# Replacements in a minibinder against turbot translationally-controlled tumor protein

The starting design was a 90-residue minibinder, modelled against a helical face of the translationally-controlled tumor protein homolog from Scophthalmus maximus.

Target sequence: MIIYKDLLSGDEMFSNIYKIRELEGGILLEVEGKRITRTEAIDDSAFGANPSAEELSEANEAAVSSGVDIILNHKLISTLYNKKQYSAYIKKYMKDLKTKLEETNPERVDAFVAGAVGAVKMILGKFKDFEFYTGESMNHDAMVGLLDYREDGITPIMLFFKDGLEIEKC

Starting binder sequence: MTVEEMQINQEEVTFLTTMYLEVLAARAAAGRAHLNEPRKNDPRGAMSAVEDLIREGKEFLRRNGENAEIRRQIQELEGQLAELSRILNQ

Modelled complex:
Amino acid sequence: MIIYKDLLSGDEMFSNIYKIRELEGGILLEVEGKRITRTEAIDDSAFGANPSAEELSEANEAAVSSGVDIILNHKLISTLYNKKQYSAYIKKYMKDLKTKLEETNPERVDAFVAGAVGAVKMILGKFKDFEFYTGESMNHDAMVGLLDYREDGITPIMLFFKDGLEIEKC
Amino acid sequence: MTVEEMQINQEEVTFLTTMYLEVLAARAAAGRAHLNEPRKNDPRGAMSAVEDLIREGKEFLRRNGENAEIRRQIQELEGQLAELSRILNQ
């Protein structure tokens, strides 16, 4: 299993269980999810010695969650931006990624900077279509993933900057 | 989209385009300096690097629109490529 971690925060963003394709010349990864309903296990210690059937039924209903599998599986956290706030965020994030790449993978810097314009232009051009998510640590100086939907309005996709990710083999 | 929103988009595009120009200009300046060093050049390796930079710059202009400063850096790199080609053919 491969985990894609946020290079700056260390947060787990997604894994290789999804369909992943490259966009914008490999600057962005498109991760295809699906909407799911999930029942979370409840530890028996959360109940008294003799829970009623009604008590167990209520606990089971409360443990149901639904949403986009990528977000649920990796505990991604919704955040809000207007265009001005996102523009300020992405300017700083692009500078920080470039600096990080200069230290860790300097041969990648030229292609990253060359491709970043097109990727950001696309994001700002369809800004109203996106919902924004941080990793579990809520680090707003690190990667902010973008949620959109395919033309069917049903199939969720998330966009992540490829150069803002590092892989971890588990 | 409002005029303010379009201005925000353009300001960010301009910022990132300037960031690319700075990287490209630094590479072109380094390549020119390398050509001015008399001996122990690696002209075949340098030629490959310059070719990659030219291709990348031309693709940038195709995708994002013409930019006179970036075009000027590509022209400098094309001049470097021509010089390297002459060195290799001696």
């Amino acid at each position: 299993m491969i985990i894609y971690k946020d290079l700056l925060s260390g947060d787990e963003m997604f894994s290789n269980i999804y369909k992943i394709r490259e966009l914008e010349g490999g600057i962005l990864l498109e991760v295809e999810g699906k909407r799911i309903t999930r029942t979370e296990a409840i530890d028996d210690s959360a109940f008294g010695a003799n829970p009623s059937a009604e008590e167990l039924s209520e606990a089971n209903e409360a443990a149901v969650s639904s949403g986009v599998d990528i977000i649920l599986n990796h505990k991604l956290i919704s955040t809000l931006y207007n265009k001005k706030q996102y523009s300020a965020y992405i300017k700083k994030y692009m500078k920080d990624l470039k600096t990080k790449l200069e230290e860790t993978n300097p041969e990648r810097v030229d292609a990253f900077v060359a491709g970043a314009v097109g990727a950001v232009k696309m994001i700002l051009g369809k800004f109203k279509d996106f919902e924004f998510y941080t990793g579990e640590s809520m680090n707003h100086d690190a990667m902010v993933g973008l949620l959109d939907y395919r033309e069917d309005g049903i199939t969720p996709i998330m966009l992540f900057f490829k150069d803002g990710l590092e892989i971890e083999k588990c | 989209m409002t005029v303010e929103e379009m201005q925000i988009n353009q300001e960010e595009v301009t910022f990132l385009t300037t960031m690319y120009l700075e990287v490209l200009a630094a590479r072109a300046a380094a390549g020119r300096a390398h050509l001015n060093e008399p001996r122990k050049n690696d002209p075949r390796g340098a030629m490959s690097a310059v070719e990659d930079l030219i291709r990348e710059g031309k693709e940038f202009l195709r995708r994002n629109g013409e930019n006179a400063e970036i075009r000027r850096q590509i022209q400098e790199l094309e001049g470097q490529l021509a010089e390297l080609s002459r060195i290799l053919n001696q």

The binder's first helix supplied most of the interface. At its beginning, Glu5, Ile8 and Asn9 gathered around target Lys83, and Glu12 hydrogen-bonded to target Ser87. Further along, Leu16 lay against target Met94, Val117 and Val120, while Phe15, Met19 and Tyr20 covered neighbouring lysines and small nonpolar residues. Binder Arg27 formed a salt bridge with target Asp110. From the second helix, Glu56 approached that same aspartate, and Phe60 and Asn64 reached target Val117.

All structures and binding effects described here, however plausible, were computed rather than measured.

## Candidate 1: R39Q

With R39Q in the binder's second helix, the modelled interface deteriorated. Neither arginine nor glutamine held a steady contact with the target, and a salt bridge even appeared between binder Glu5 and target Lys128. The contacts did not explain the decline. The starting design remained the parent, the design on which the next candidate was built.

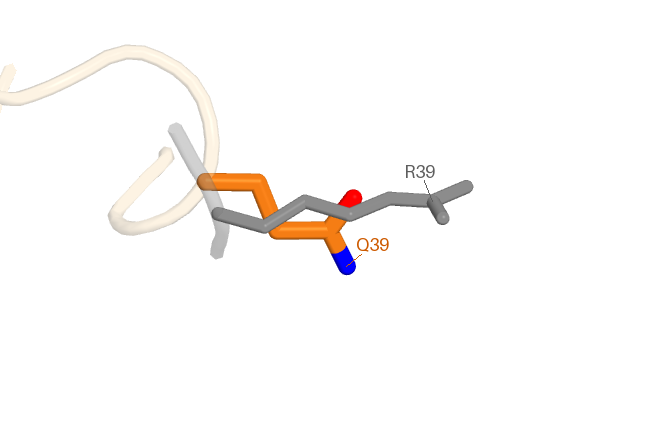
The R39Q site, with the old side chain in gray and the new one in orange; target residues, blue in close-ups, are too distant to appear here. In every panel, a dashed line is a polar contact in that particular model; the discussion ignores those that don't recur across predictions.

## Candidate 2: L16F

The replacement L16F, midway along the first helix, improved the modelled interface. Phenylalanine kept leucine's contacts with target Met94, Val117 and Val120 and extended to Ile90 and Lys91. The larger ring probably covered this mostly nonpolar patch more fully. This candidate became the parent.

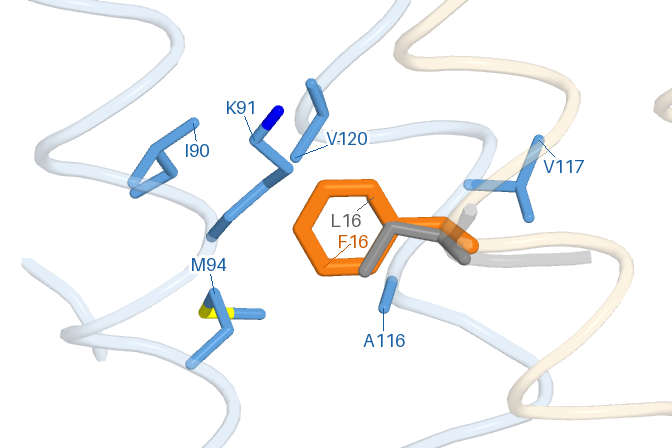
L16F among target Ile90, Lys91, Met94, Ala116, Val117 and Val120.

## Candidate 3: Q10L and D52E

Pairing Q10L with D52E brought a slight improvement in the modelled interface. Position 10, in the first helix, had no lasting target contact before or after. In the second helix, Asp52 had also lacked a partner, but Glu52, longer by a methylene group, lay against target Lys121 and formed a salt bridge with it.

Binder Glu56 left its like-charged neighbour, target Asp110, and also paired with Lys121. Binder Leu53 met that lysine and Ala46 met target Val117, while Met19 lost target Lys95. Better charge matching may have helped, although neither replacement was tested alone. Both were carried forward.

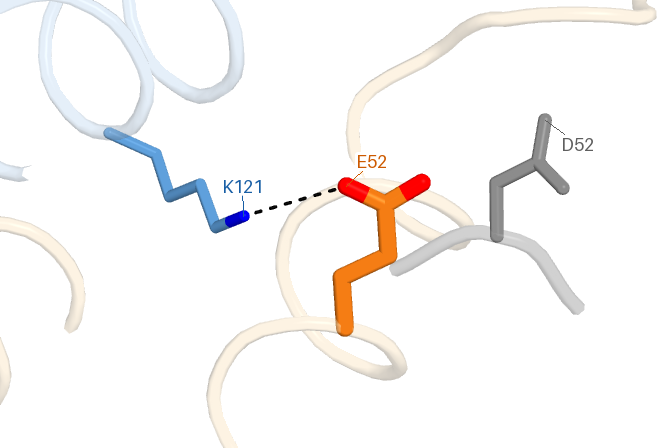
D52E beside target Lys121, with the earlier binder superimposed on the new pose.

## Candidate 4: T17I, A46L, E52Y and L53D

The combination of T17I, A46L, E52Y and L53D caused the modelled interface to deteriorate. In the first helix, Ile17 lost threonine's faint contact with target Val117. In the second, Leu46 kept Val117 and added target Ala114. Tyr52 only grazed target Lys121, giving up the salt bridge, while Asp53 formed one with that lysine in place of leucine's packing.

Binder Glu5, Ile8 and Asn9 all lost interactions with target Lys83. These losses may have outweighed the gains, but no single replacement could be blamed. The parent was kept.

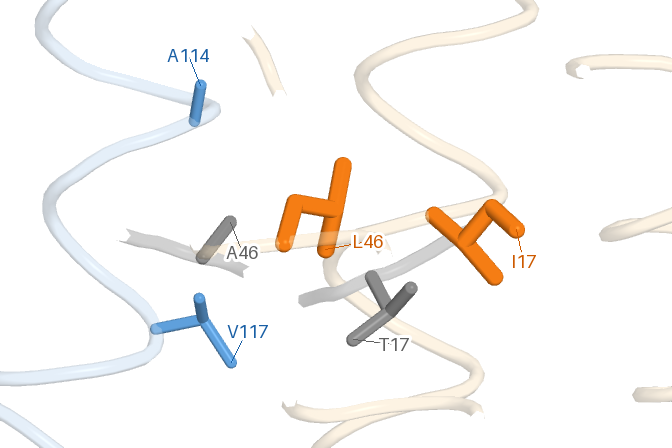
A46L and T17I with target Ala114 and Val117.

## Candidate 5: N9Y, F16E, L35Y and A49D

After N9Y, F16E, L35Y and A49D, the modelled interface deteriorated severely. The binder could not be placed reliably, leaving only the old contacts to interpret. Asn9 had hydrogen-bonded to target Lys83, Phe16 had covered the nonpolar patch, and Ala49 had rested against target Lys121. Leu35, in a loop, had no regular partner. Burying a carboxylate among nonpolar groups is costly, which made Glu16 a plausible but unproven cause. Nothing was carried forward.

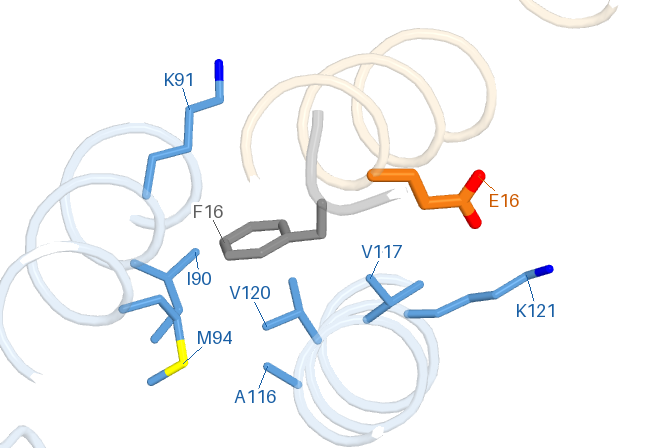
F16E with target Ile90, Lys91, Met94, Ala116, Val117, Val120 and Lys121.

## Candidate 6: P38A

P38A, early in the second helix, led to a deterioration of the modelled interface. Neither residue engaged the target, yet contacts changed further along the helix. Binder Ala46 lost target Val117, the Glu52 salt bridge and Leu53 packing at target Lys121 disappeared, and Glu56 returned to target Asp110. Proline's restricted backbone may have helped position this helix. The parent retained Pro38.

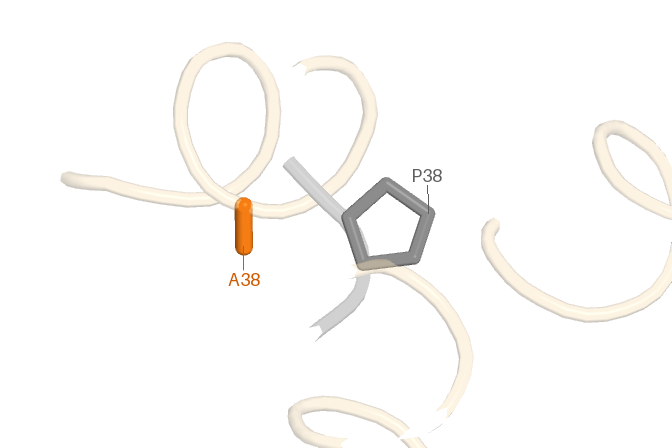
P38A, with the earlier binder superimposed on the new pose and no target residue near enough to show.

## Candidate 7: T17L and R32N

T17L and R32N left the modelled interface essentially unchanged. Binder Leu17 brushed target Val117 as threonine had, and loop position 32 stayed out of steady contact. New interactions elsewhere, including a salt bridge from binder Lys40 to target Glu107, brought no clear benefit. Neither replacement was adopted.

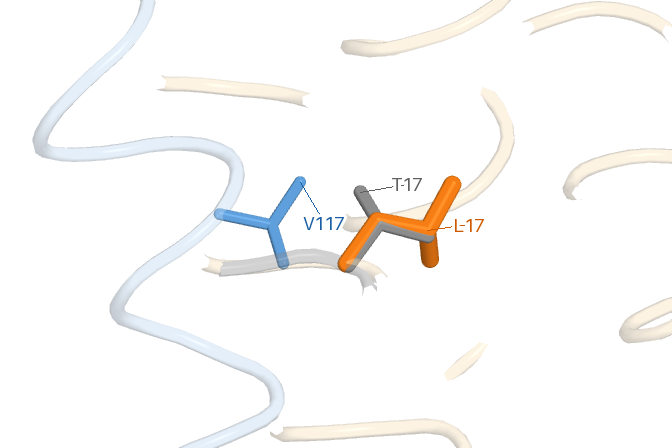
T17L next to target Val117.

## Candidate 8: E22R

The modelled interface deteriorated sharply with the single replacement E22R, and no dependable binding pose emerged. Glu22, in the binder's first helix, had made no persistent target contact, so the contacts offered no explanation. The parent stayed as it was.

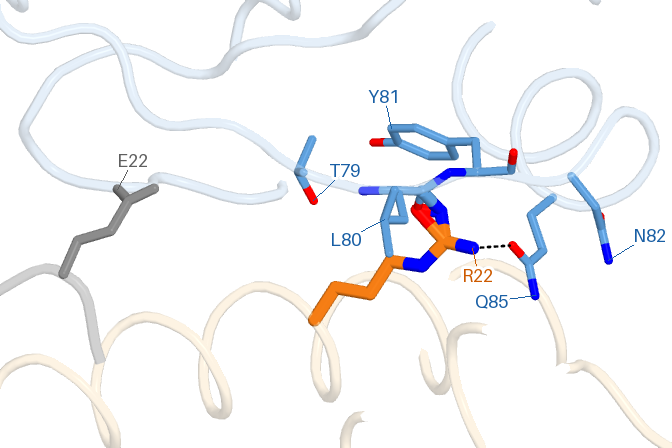
E22R with target Thr79, Leu80, Tyr81, Asn82 and Gln85, the earlier binder overlaid on the new pose.

## Candidate 9: A46I and A49W

When A46I and A49W enlarged both alanines in the middle of the second helix, the modelled interface deteriorated. Ile46 kept the contact with target Val117, while Trp49 spread from target Lys121 to Val117 and Leu124. The binder shifted: Glu5 and Ile8 came away from target Lys83, and Asn9 from Leu124. Salt bridges formed from binder Glu4 to target Lys84 and from binder Glu12 to Lys83, but did not compensate. The added bulk may have displaced the first helix, and the candidate was set aside.

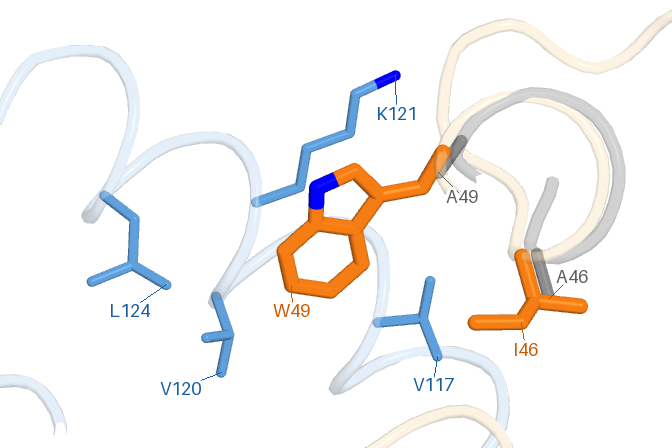
A49W and A46I with target Val117, Val120, Lys121 and Leu124, the earlier binder overlaid on the new pose.

## Candidate 10: M19F, A49W, V50I and E52W

M19F, A49W, V50I and E52W together produced a large deterioration in the modelled interface. The pose was too uncertain to assign new contacts. In the parent, Met19 had lain against target Lys98 and Val113, Val50 had skimmed target Val117, and Ala49 and Glu52 had met target Lys121. Every replacement added bulk, and Trp52 also removed a charge partner for the lysine, so crowding and poorer charge matching were both possible causes. None was retained.

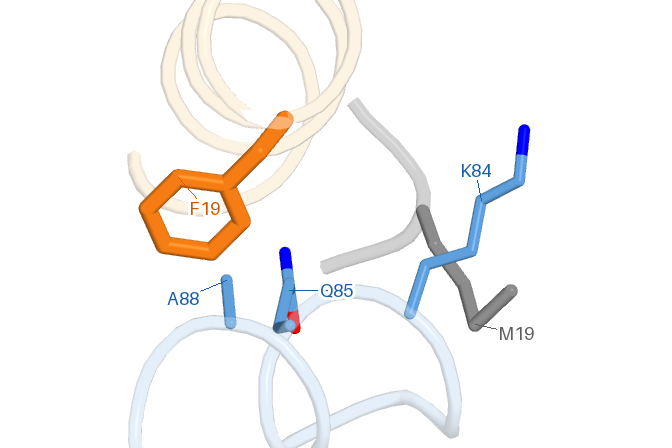
M19F with target Lys84, Gln85 and Ala88, the earlier binder superimposed on the new pose.

## Candidate 11: T2S, N9D, F16L and R32N

The modelled interface held about level with T2S, N9D, F16L and R32N. Binder Leu16 retreated to target Met94, Val117 and Val120. Asp9 formed a salt bridge with target Lys83, replacing asparagine's hydrogen bond there and its contact with target Leu124. Loop positions 2 and 32 remained unengaged, and binder Glu12 lost its salt bridge to target Lys91. The new charge pair may have offset the smaller side chain at position 16, though the effects could not be separated. The parent was unchanged.

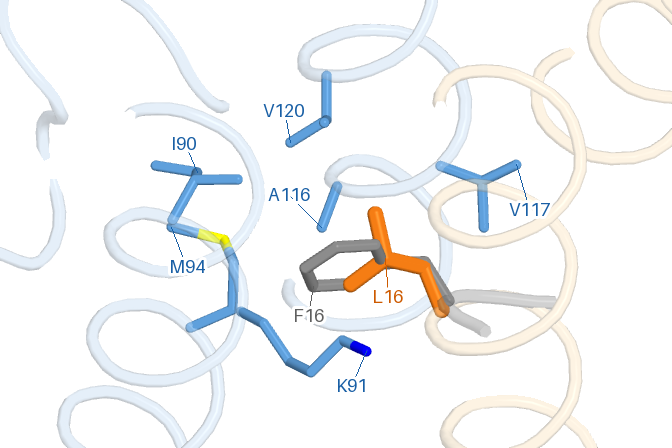
F16L among target Ile90, Lys91, Met94, Ala116, Val117 and Val120.

## Candidate 12: E5D, N9S, E12A and F16A

Shortening first-helix side chains through E5D, N9S, E12A and F16A made little difference to the modelled interface. Asp5 and Ser9 both still engaged target Lys83. Ala12 lost the salt bridge to target Lys91 and made only glancing contacts, and Ala16 retained just Val117 of the target's nonpolar patch.

Meanwhile, binder Phe15 and Met19 reached target Met94, and Glu11 reached Lys91. These neighbours may have made up for the missing ring, which suggested that Phe16 was useful but not indispensable. The parent was kept.

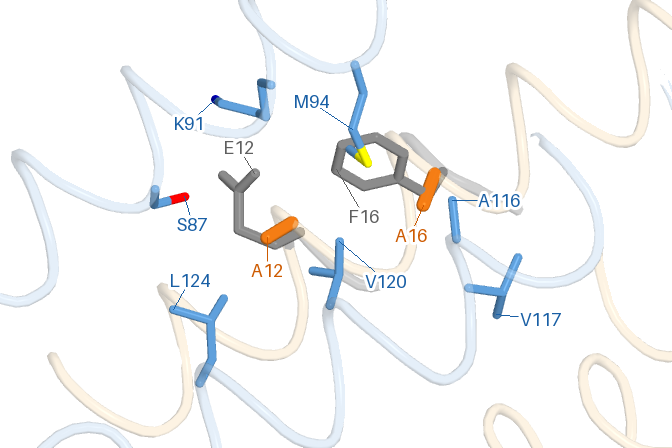
F16A and E12A with target Ser87, Lys91, Met94, Ala116, Val117, Val120 and Leu124.

## Candidate 13: Q7I, E12G, E22R and P43I

With Q7I, E12G, E22R and P43I, the modelled interface improved. Gly12 gave up glutamate's contacts with target Ser87 and Lys91 and only grazed Leu124. Binder positions 7 and 22 in the first helix, and 43 in the second, had no stable target contact in either form. Elsewhere, binder Met19 regained target Lys95, and Asp42 settled against target Ala111 and Ala114.

Removing Pro43 may have let the adjacent Asp42 move closer, but no replacement was isolated as the cause. E22R, so damaging alone, was tolerated in this company for reasons the contacts did not reveal. This candidate became the parent.

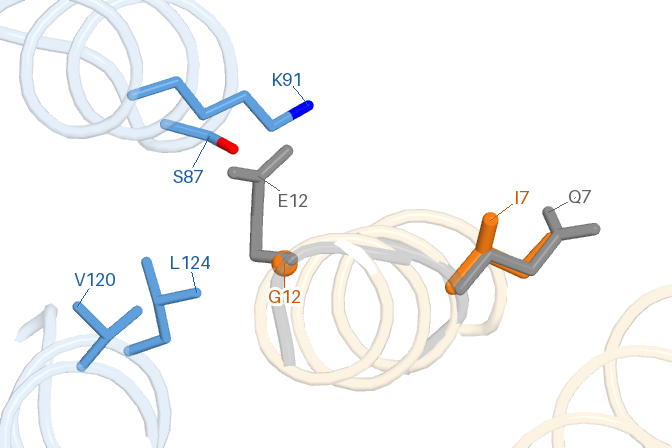
E12G and Q7I with target Ser87, Lys91, Val120 and Leu124.

## Candidate 14: E5W and E52K

Following E5W and E52K, the modelled interface stayed much the same. Binder Trp5 preserved the packing and backbone hydrogen bond at target Lys83 and reached target Phe127 and Lys128. Lys52 lost the salt bridge and scarcely met the like-charged target Lys121, while binder Arg39 paired with target Glu107. Gains and losses may have cancelled, and neither replacement was kept.

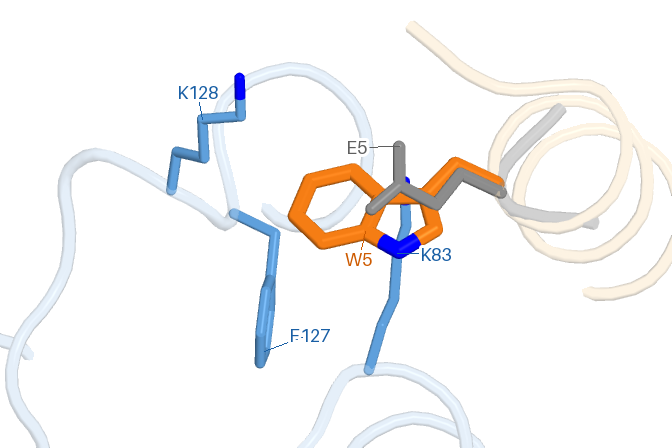
E5W with target Lys83, Phe127 and Lys128.

## The final design

Candidate 13 was the best overall, carrying Q7I, Q10L, E12G, L16F, E22R, P43I and D52E. Its modelled interface was greatly improved over the start and was predicted with confidence.

Final binder sequence: MTVEEMIINLEGVTFFTTMYLRVLAARAAAGRAHLNEPRKNDIRGAMSAVEELIREGKEFLRRNGENAEIRRQIQELEGQLAELSRILNQ

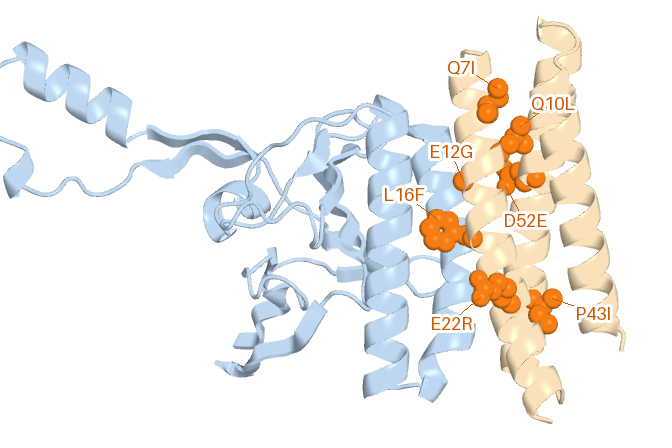
The final complex, with the target in pale blue, the binder in pale orange and side chains that differ from the start as orange spheres.

## What the predictions favored for this target

The predictions favored a first helix presenting nonpolar side chains to the patch around target Met94, Val117 and Val120. Phenylalanine at binder position 16 was the only replacement to help on its own, although leucine and alanine were tolerated alongside other changes. Binder Phe15, Met19 and Tyr20 extended this surface. At one end, Glu5, Ile8 and a polar residue at position 9 held target Lys83; at the other, Arg27 paired with target Asp110. Position 12 needed no side chain in the final design, where binder Glu11 paired with target Lys91.

On the second helix, the favored arrangement placed small residues at 46 and 49 against target Val117, with Glu52, Leu53 and Glu56 around target Lys121. Acidic groups suit the lysine's charged tip and leucine its hydrocarbon stem, though the Glu52 salt bridge was dispensable in one combination.

The predictions argued against combinations that enlarged binder positions 46 or 49 or put a charge at 16. They also disfavored P38A, R39Q and E22R as lone replacements, so lying outside the contact surface did not make a position safe to change.